# Fitting a nanobody to the mixed surface of an LprI family protein

A surface that mixes exposed hydrocarbon with charges of both signs poses an awkward problem. A binder has to cover the greasy parts without burying a charge that has no partner. The site here, on a lysozyme inhibitor LprI family protein from Flavobacterium, was of that kind: helices and loops with leucines and isoleucines among acidic and basic side chains. The binder was a nanobody (VHH) of 116 residues.

Target sequence: MKKCSYGYLHKSDSLLNVVYNKVKLKLNSTQKAKLKKEQLAWLKKRDAYFDKVIKSTLNGEEGLIGDDLRMVIADKEADFVFDRVEELIRRL

Starting nanobody: QVQLQESGGGLVQAGGSLRLSCVASGRSISDDLMVWFRQAPGKERKFVAAIRGSLIEYAESVKGRFTISRDNAKNTVHLQMNSLKPEDTAVYYCHSLNVRTDEYYWGKGTQVTVSS

Folding the sequences together gives this model.
């Protein structure tokens, strides 16, 4: 298993911000308001998914601890953010 | 330098209660996943309880008996342990984890011994 902890998650967050702002620049004020509503809804979904990852990683069948715990949480959280990045990129 | 210090362990009779504290110094833990683990003699460290923001999770074996809480003003996490059983005997460890900054720390542990 390759170690791609905080660096991978940090890159996903940074790219999300860049792509979101690029999409926003192409929009009128009504469309910007709609995009903002979509992004707020997605942030709620993200937070729910992050909680689910923690629950399943700590209490699930795998029962992870230590380095494996950190890596699994960071990788799954980063993947979720990258999925949103790909969705937004398709709007450019 | 970041340090986690556990306190509140000791010897208690079955059915009794203990309250563990984990005080962090050197940085704020308000954004961390804070986890209590325990290790019984000859066994692996096992998950007990976790808190991050509004998320609270317990191991099935302690659910309903233990309560995790956090006091951000004192940079402290607590584990209230009620209805203690001999099976709860272990060294209890506090662990902090911030996956976004890849910072993590372990406390030195505090012994809990539950006699029948």
């Amino acid at each position: 298993m390759k170690k791609c902890s905080y660096g991978y998650l940090h890159k996903s967050d940074s790219l999300l911000n860049v792509v979101y702002n690029k999409v926003k620049l192409k929009l009128n004020s009504t469309q910007k308001a709609k995009l903002k509503k979509e992004q707020l809804a997605w942030l709620k979904k993200r937070d729910a998914y992050f909680d689910k990852v923690i629950k399943s990683t700590l209490n699930g069948e795998e029962g992870l601890i230590g380095d494996d715990l950190r890596m699994v949480i960071a990788d799954k959280e980063a993947d979720f953010v990258f999925d949103r990045v790909e969705e937004l990129i398709r709007r450019l | 330098q970041v340090q986690l210090q556990e306190s509140g362990g000791g010897l208690v009779q079955a059915g009794g209660s203990l309250r563990l504290s984990c005080v962090a110094s050197g940085r704020s833990i308000s954004d961390d996943l804070m986890v209590w683990f325990r290790q019984a003699p000859g066994k692996e460290r096992k998950f007990v309880a976790a808190i991050r923001g509004s998320l609270i999770e317990y191991a099935e074996s302690v659910k309903g008996r233990f309560t995790i809480s956090r006091d951000n003003a004192k940079n402290t996490v607590h584990l209230q342990m009620n209805s203690l059983k001999p099976e709860d005997t272990a060294v209890y460890y506090c662990h902090s984890l911030n996956v976004r900054t890849d910072e993590y720390y372990w406390g030195k542990g505090t012994q809990v011994t539950v006699s029948s």

All structures and outcomes below came from modelling, so they are plausible predictions that no experiment has checked. Numbering is sequential along each chain and follows no antibody scheme. Mutated residues always belong to the binder, and the partners they touch belong to the target. Each step was built on, and compared with, the best design so far.

## Step 1: L55E and A59N

In CDR2, L55 lay against the target's D51 and I54, while A59 only grazed target N59. Together, L55E and A59N produced a very large predicted loss, and the model could not place the binder reliably. A carboxylate beside D51 may have been repelled, though the two mutations were not separated.

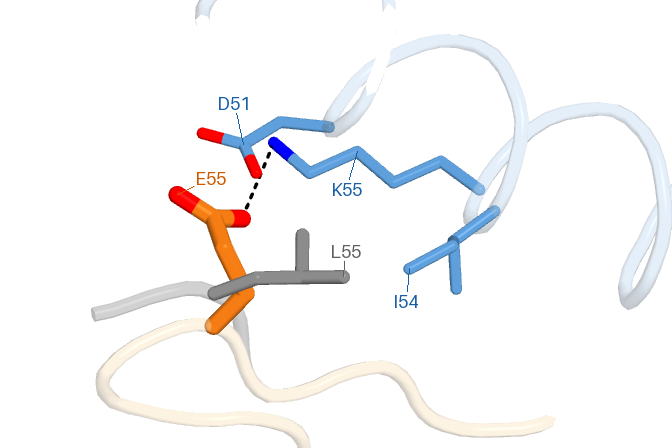
L55E beside target D51, I54 and K55, with the old side chain gray, the new one orange and target residues blue. The close-ups each come from a single predicted structure, whose polar contacts are dashed; the text goes by what most predictions agree on, which may be fewer bonds.

## Step 2: Y104D

Y104 in CDR3 rested against target R70 and hydrogen-bonded to it. With aspartate there, the design ranked higher. D104 formed a salt bridge with R70 and touched G66, while binder F47 lost contact with target N59. The new charge pair, or the smaller side chain, probably outweighed the cost of sitting near the target's acidic D67. Y104D was carried forward.

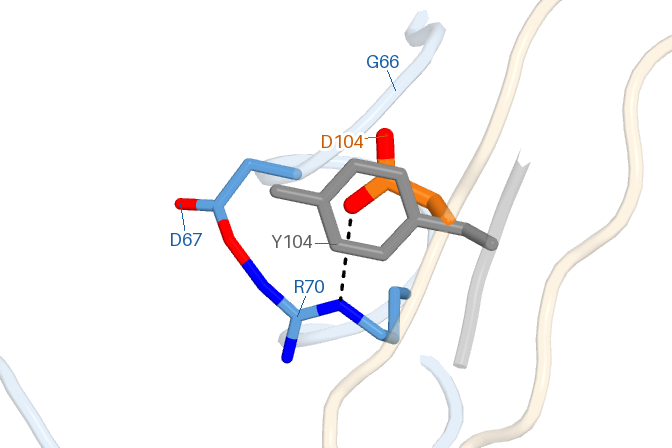
Y104D with target G66, D67 and R70.

## Step 3: L33I

L33 in CDR1 touched target I54. Swapping it for its isomer left predicted binding essentially unchanged. I33 reached I73 as well as I54, but binder L97 lost contact with R70. This looked like an even trade, and leucine stayed.

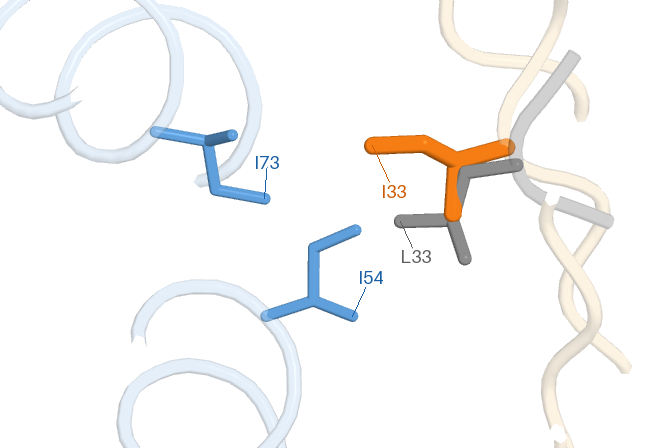
L33I with target I54 and I73.

## Step 4: R100Y and D104S

Both positions were in CDR3. R100 made a salt bridge with target D13, and D104 paired with R70, touching G66 and lying close to D67. The double mutant came out ahead in the prediction.

Y100 lay against L9 and D13, and S104 hydrogen-bonded to D67. A ring can cover a leucine well, and serine turned a likely repulsion into a polar contact. Either could have paid for the lost salt bridges. Both mutations were kept.

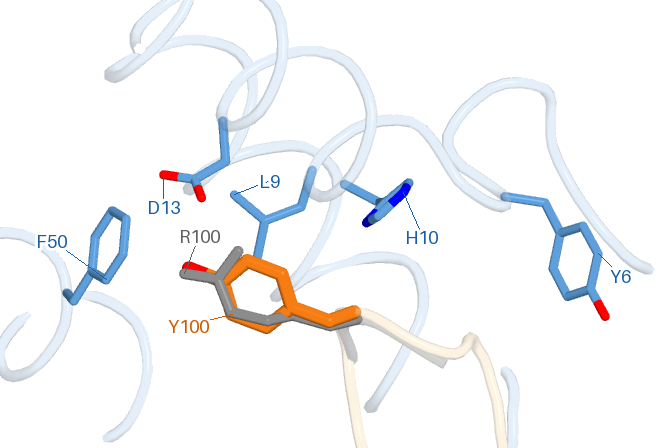
R100Y with target Y6, L9, H10, D13 and F50.

## Step 5: L97W and Y100I

L97 in CDR3 sat against target L69 and R70, and Y100 covered L9 and D13. This pair was strongly disfavored by the calculation. The binder shifted, with W97 meeting R70, I73 and A74, and I100 moving to F50. Binder R45 also came away from I65. The indole may have been too large for the original seat, although the missing tyrosine could have mattered too.

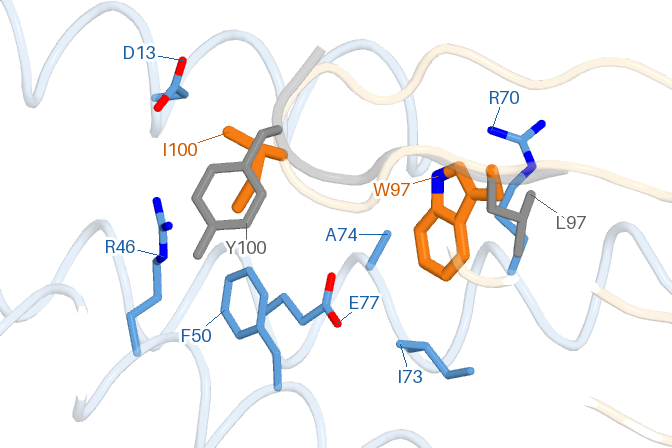
Y100I and L97W with target D13, F50, R70, I73 and A74.

## Step 6: R52W and D102Y

R52 in CDR2 touched target I54 and paired with E77. D102 in CDR3 touched Y6, hydrogen-bonded to the G7 backbone and formed a salt bridge with R70. With both turned aromatic, the design ranked far lower, and no dependable binding geometry emerged. Removing both charge pairs while adding bulk was a plausible cause.

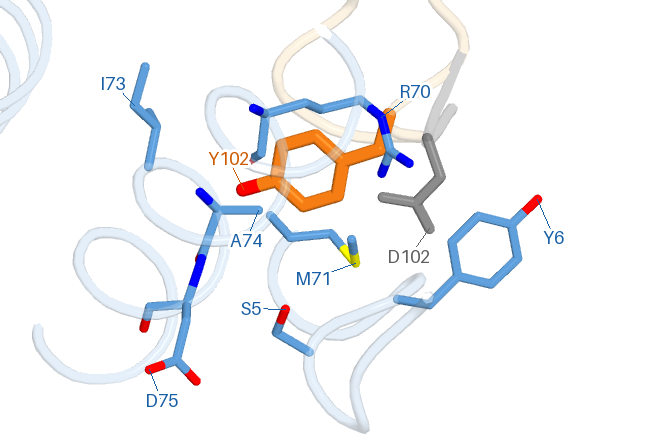
D102Y with target Y6, R70, I73 and A74.

## Step 7: D102S and S104F

D102 linked the target's Y6, G7 and R70, while S104 hydrogen-bonded to D67. Predicted binding was sharply reduced by the two substitutions. S102 kept only the Y6 contact, and F104 leaned on R70 without bonding to D67. R70 thus lost its acidic partner, which may have been the main cost.

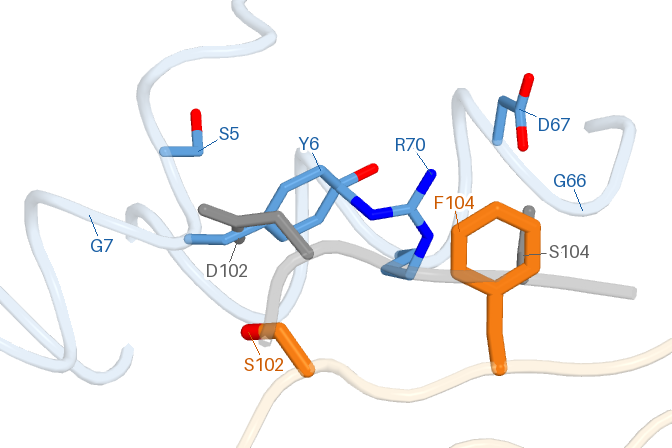
D102S and S104F with target Y6, G7, D67 and R70.

## Step 8: L97W and Y100Q

The residues replaced were L97, against target L69 and R70, and Y100, against L9 and D13. The variant fell far behind in the prediction. W97 traded L69 for I73 and A74, Q100 merely brushed H10 and D13, and binder V99 lost L9 and I73. As in step 5, crowding by tryptophan could not be told apart from loss of the tyrosine ring.

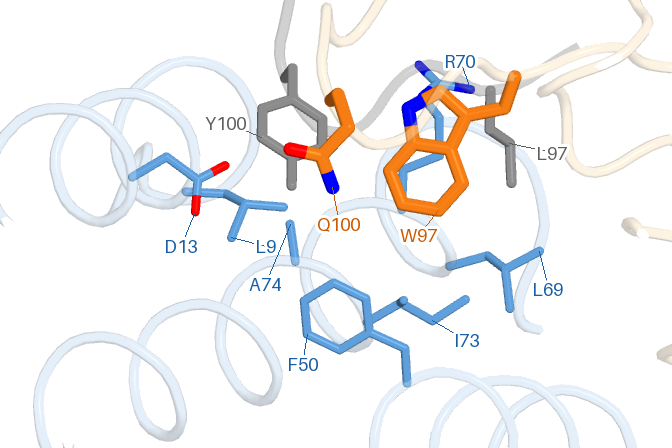
L97W and Y100Q with target L9, D13, L69, R70, I73 and A74.

## Step 9: R52L and D102Y

Here leucine replaced R52, the partner of target I54 and E77, and tyrosine replaced D102, the partner of Y6, G7 and R70. A heavy predicted loss followed, with the binder's placement left uncertain. A smaller hydrophobe at 52 did not rescue the combination in step 6, which cast suspicion on the shared D102Y without isolating it.

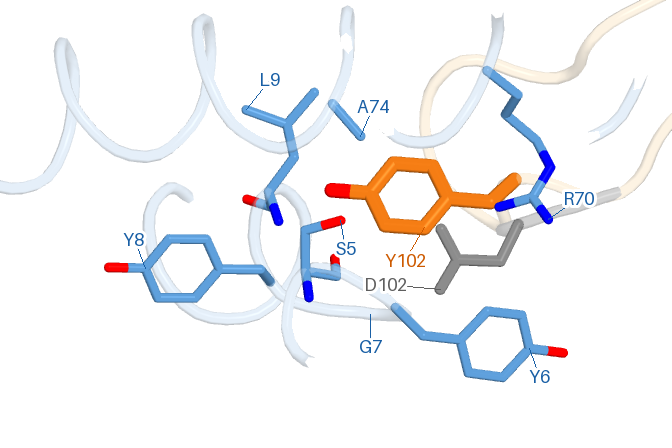
D102Y with target Y6, G7, L9 and R70.

## Step 10: D102L

This mutation alone replaced the carboxylate that sat by target Y6 and bonded to G7 and R70. The design ranked much lower. In a shifted pose, L102 touched Y6, L9 and A74 and made a backbone hydrogen bond to R70, but the salt bridge and G7 bond were gone. Leucine is close to aspartate in shape, so the polar bonds were probably what held this loop in place.

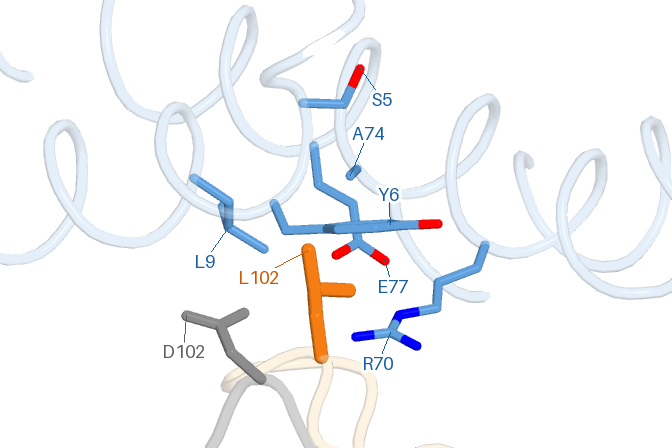
D102L with target Y6, L9, R70, A74 and E77.

## Step 11: R52Y and D102E

R52 had contacted target I54 and E77, and D102 had contacted Y6, G7 and R70. The calculation strongly disfavored the tyrosine and glutamate pair. The binder docked differently, with Y52 on L15 and F82, and E102 on V18. Keeping a negative charge at 102 was not enough here. Glutamate's extra length may have spoiled the fit, or Y52 may have been responsible.

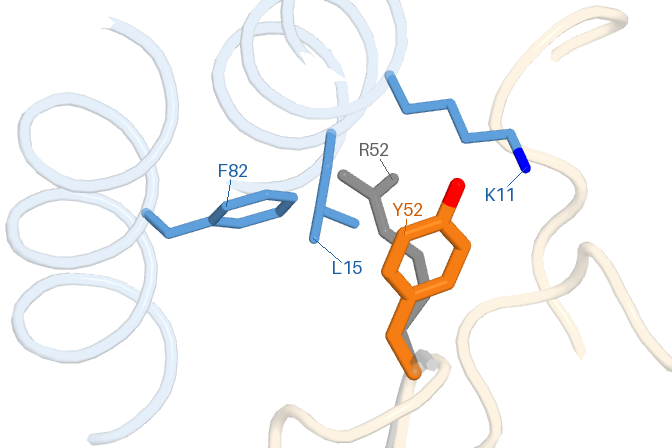
R52Y with target K11, L15 and F82.

## Step 12: L55I and L97M

Binder L55 lay across target D51, I54 and K55, and L97 touched L69 and R70. These conservative swaps gave a large predicted loss. Both new residues kept the same partners, so the contacts did not explain the result.

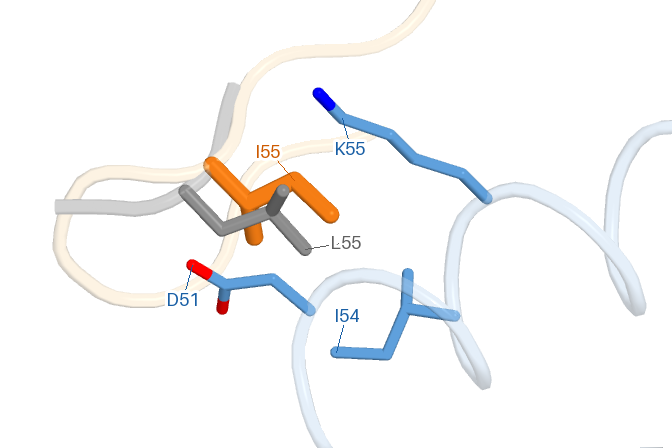
L55I with target D51, I54 and K55.

## Step 13: L55H

Histidine took the place of the leucine spanning target D51, I54 and K55. The design ranked about level with the best design so far. H55 touched D51 and I54 and hydrogen-bonded to the D51 backbone, while binder E57 lost its bond to target N59. The changes may have cancelled out, and L55 was retained.

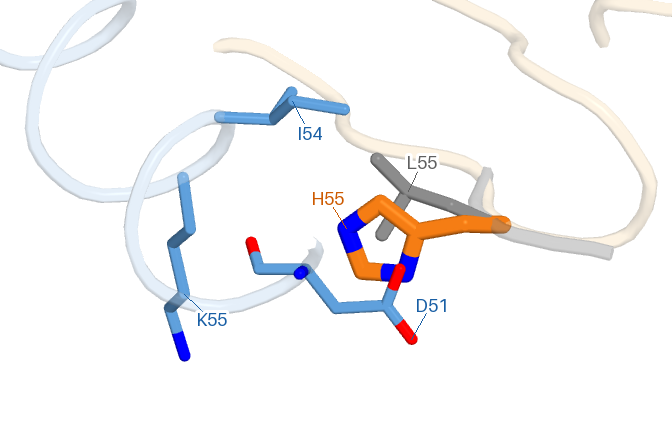
L55H with target D51, I54 and K55.

## Step 14: V35W and V99I

V35 in CDR1 made only glancing contact with target L58, whereas V99 in CDR3 nestled against L9, I73 and A74. Enlarging both greatly reduced predicted binding. W35 reached L58, L69 and I73, but the binder shifted, I99 moved to F50 and I54, and framework residues F37 and R45 left I65. The added bulk seemingly filled space at the expense of the existing fit.

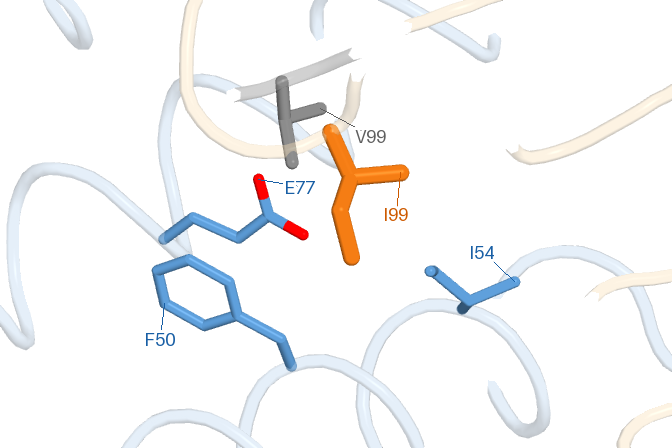
V99I with target F50, I54 and E77.

## Step 15: E57D and Y100K

E57 in CDR2 touched target K55 and hydrogen-bonded to N59, while Y100 covered L9 and D13. This combination came out far behind in the prediction. D57 kept K55 but lost the hydrogen bond, perhaps because it was too short. K100 went to Y6 and did not pair with D13. Either change could have been costly.

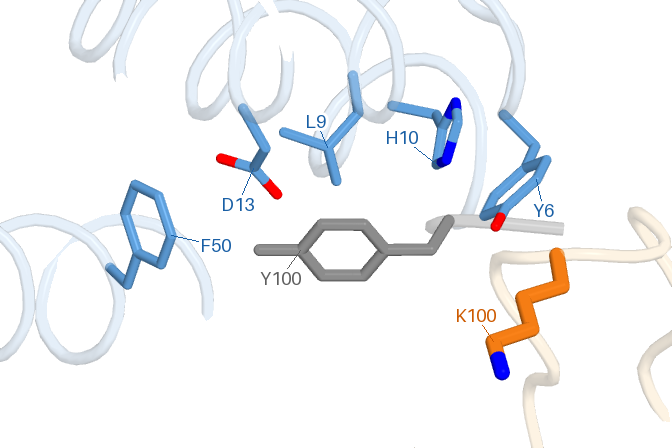
Y100K with target Y6, L9, H10, D13 and F50.

## Step 16: V99I and D102Y

V99 had sat against target L9, I73 and A74, and D102 had engaged Y6, G7 and R70. With isoleucine and tyrosine in their places, predicted binding dropped steeply.

The pose shifted, and I99 again moved to F50 and I54. Y102 spread over Y6, L9, R70, I73, A74 and E77, with a hydrogen bond to E77 and a backbone one to R70. This broad contact apparently could not make up for the lost aspartate bonds and the displaced loop.

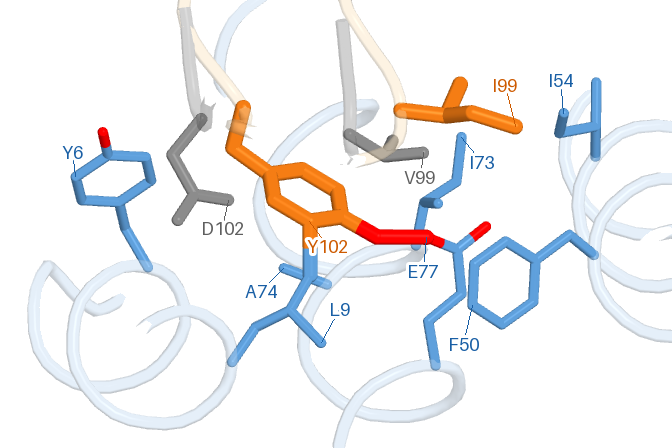
D102Y and V99I with target Y6, L9, F50, I54, I73, A74 and E77.

## Step 17: V99R

Arginine replaced the valine that met target L9, I73 and A74. The result was a clear predicted loss. R99 formed a salt bridge with E77 and touched L9 and F50, but left I73 and A74. A compact nonpolar fit there was probably worth more than an added charge pair.

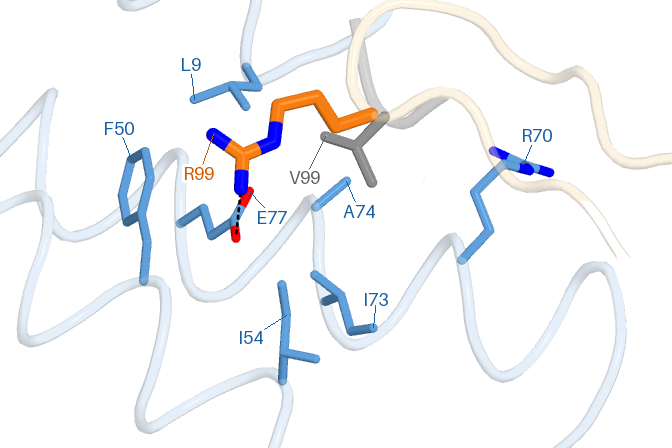
V99R with target L9, F50, I73, A74 and E77.

## Step 18: S30E and R52K

S30 in CDR1 had no persistent target contact, and R52 touched I54 and paired with E77. Predicted binding was improved by this pair, and both mutations were kept.

E30 made no lasting contact either, and K52 only skimmed I54, without the E77 salt bridge. Elsewhere, binder V35 settled against L58, F47 regained N59, and V99 exchanged L9 for R70. The slimmer lysine may have let its neighbors seat better, but the contacts gave no firm explanation and neither mutation was tried alone.

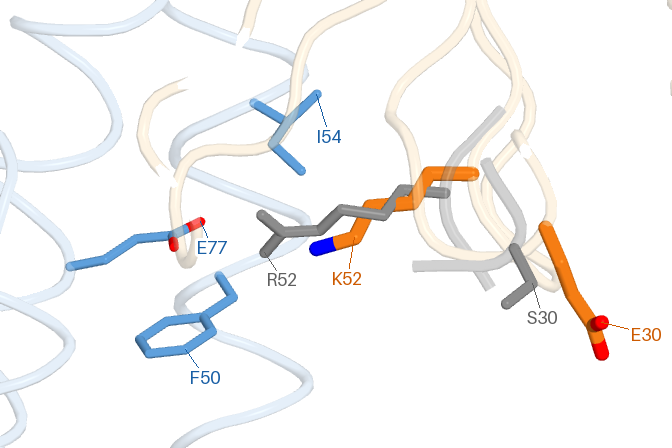
R52K and S30E with target F50, I54 and E77.

## The final design

The best design overall was the one from step 18, carrying S30E, R52K, R100Y and Y104S relative to the start. It ranked far higher than the starting nanobody, and its interface was predicted with confidence.

Final nanobody: QVQLQESGGGLVQAGGSLRLSCVASGRSIEDDLMVWFRQAPGKERKFVAAIKGSLIEYAESVKGRFTISRDNAKNTVHLQMNSLKPEDTAVYYCHSLNVYTDESYWGKGTQVTVSS

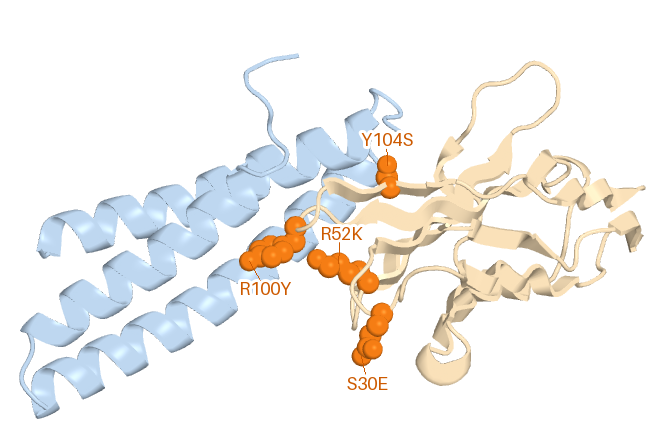
The whole final complex, with the target pale blue, the binder pale orange and side chains that differ from the start as orange spheres.

## What this target wants from a binder

The predictions favored a short acidic side chain at binder position 102, where aspartate paired with target R70 and bonded to the G7 backbone. Every variant lacking it ranked far lower, though only D102L isolated the position. Nearby, the preferred combination was a tyrosine at 100, covering L9 and H10 and bonding to D13, with a small polar serine at 104 facing D67.

In the modelled complex, modest hydrophobes carried the center: L97 and V99 against the helix running from target L69 to A74, L33 and L55 against I54, and V35 against L58. Isoleucine at 33 and histidine at 55 were tolerated. Framework F37, R45 and W106 gathered around target I65, while F47 and E57 met the stretch from K55 to N59. These framework residues were never varied.

The calculation disfavored arginine at 99 and every combination that put tryptophan at 35 or 97, isoleucine at 99, or an aromatic or leucine at 52. The best design had no salt bridge to target E77, so that pairing appeared dispensable. Overall, the predictions favored keeping the polar anchor on R70 and a snug nonpolar fit around it, and avoiding extra bulk that moved the binder from its seat.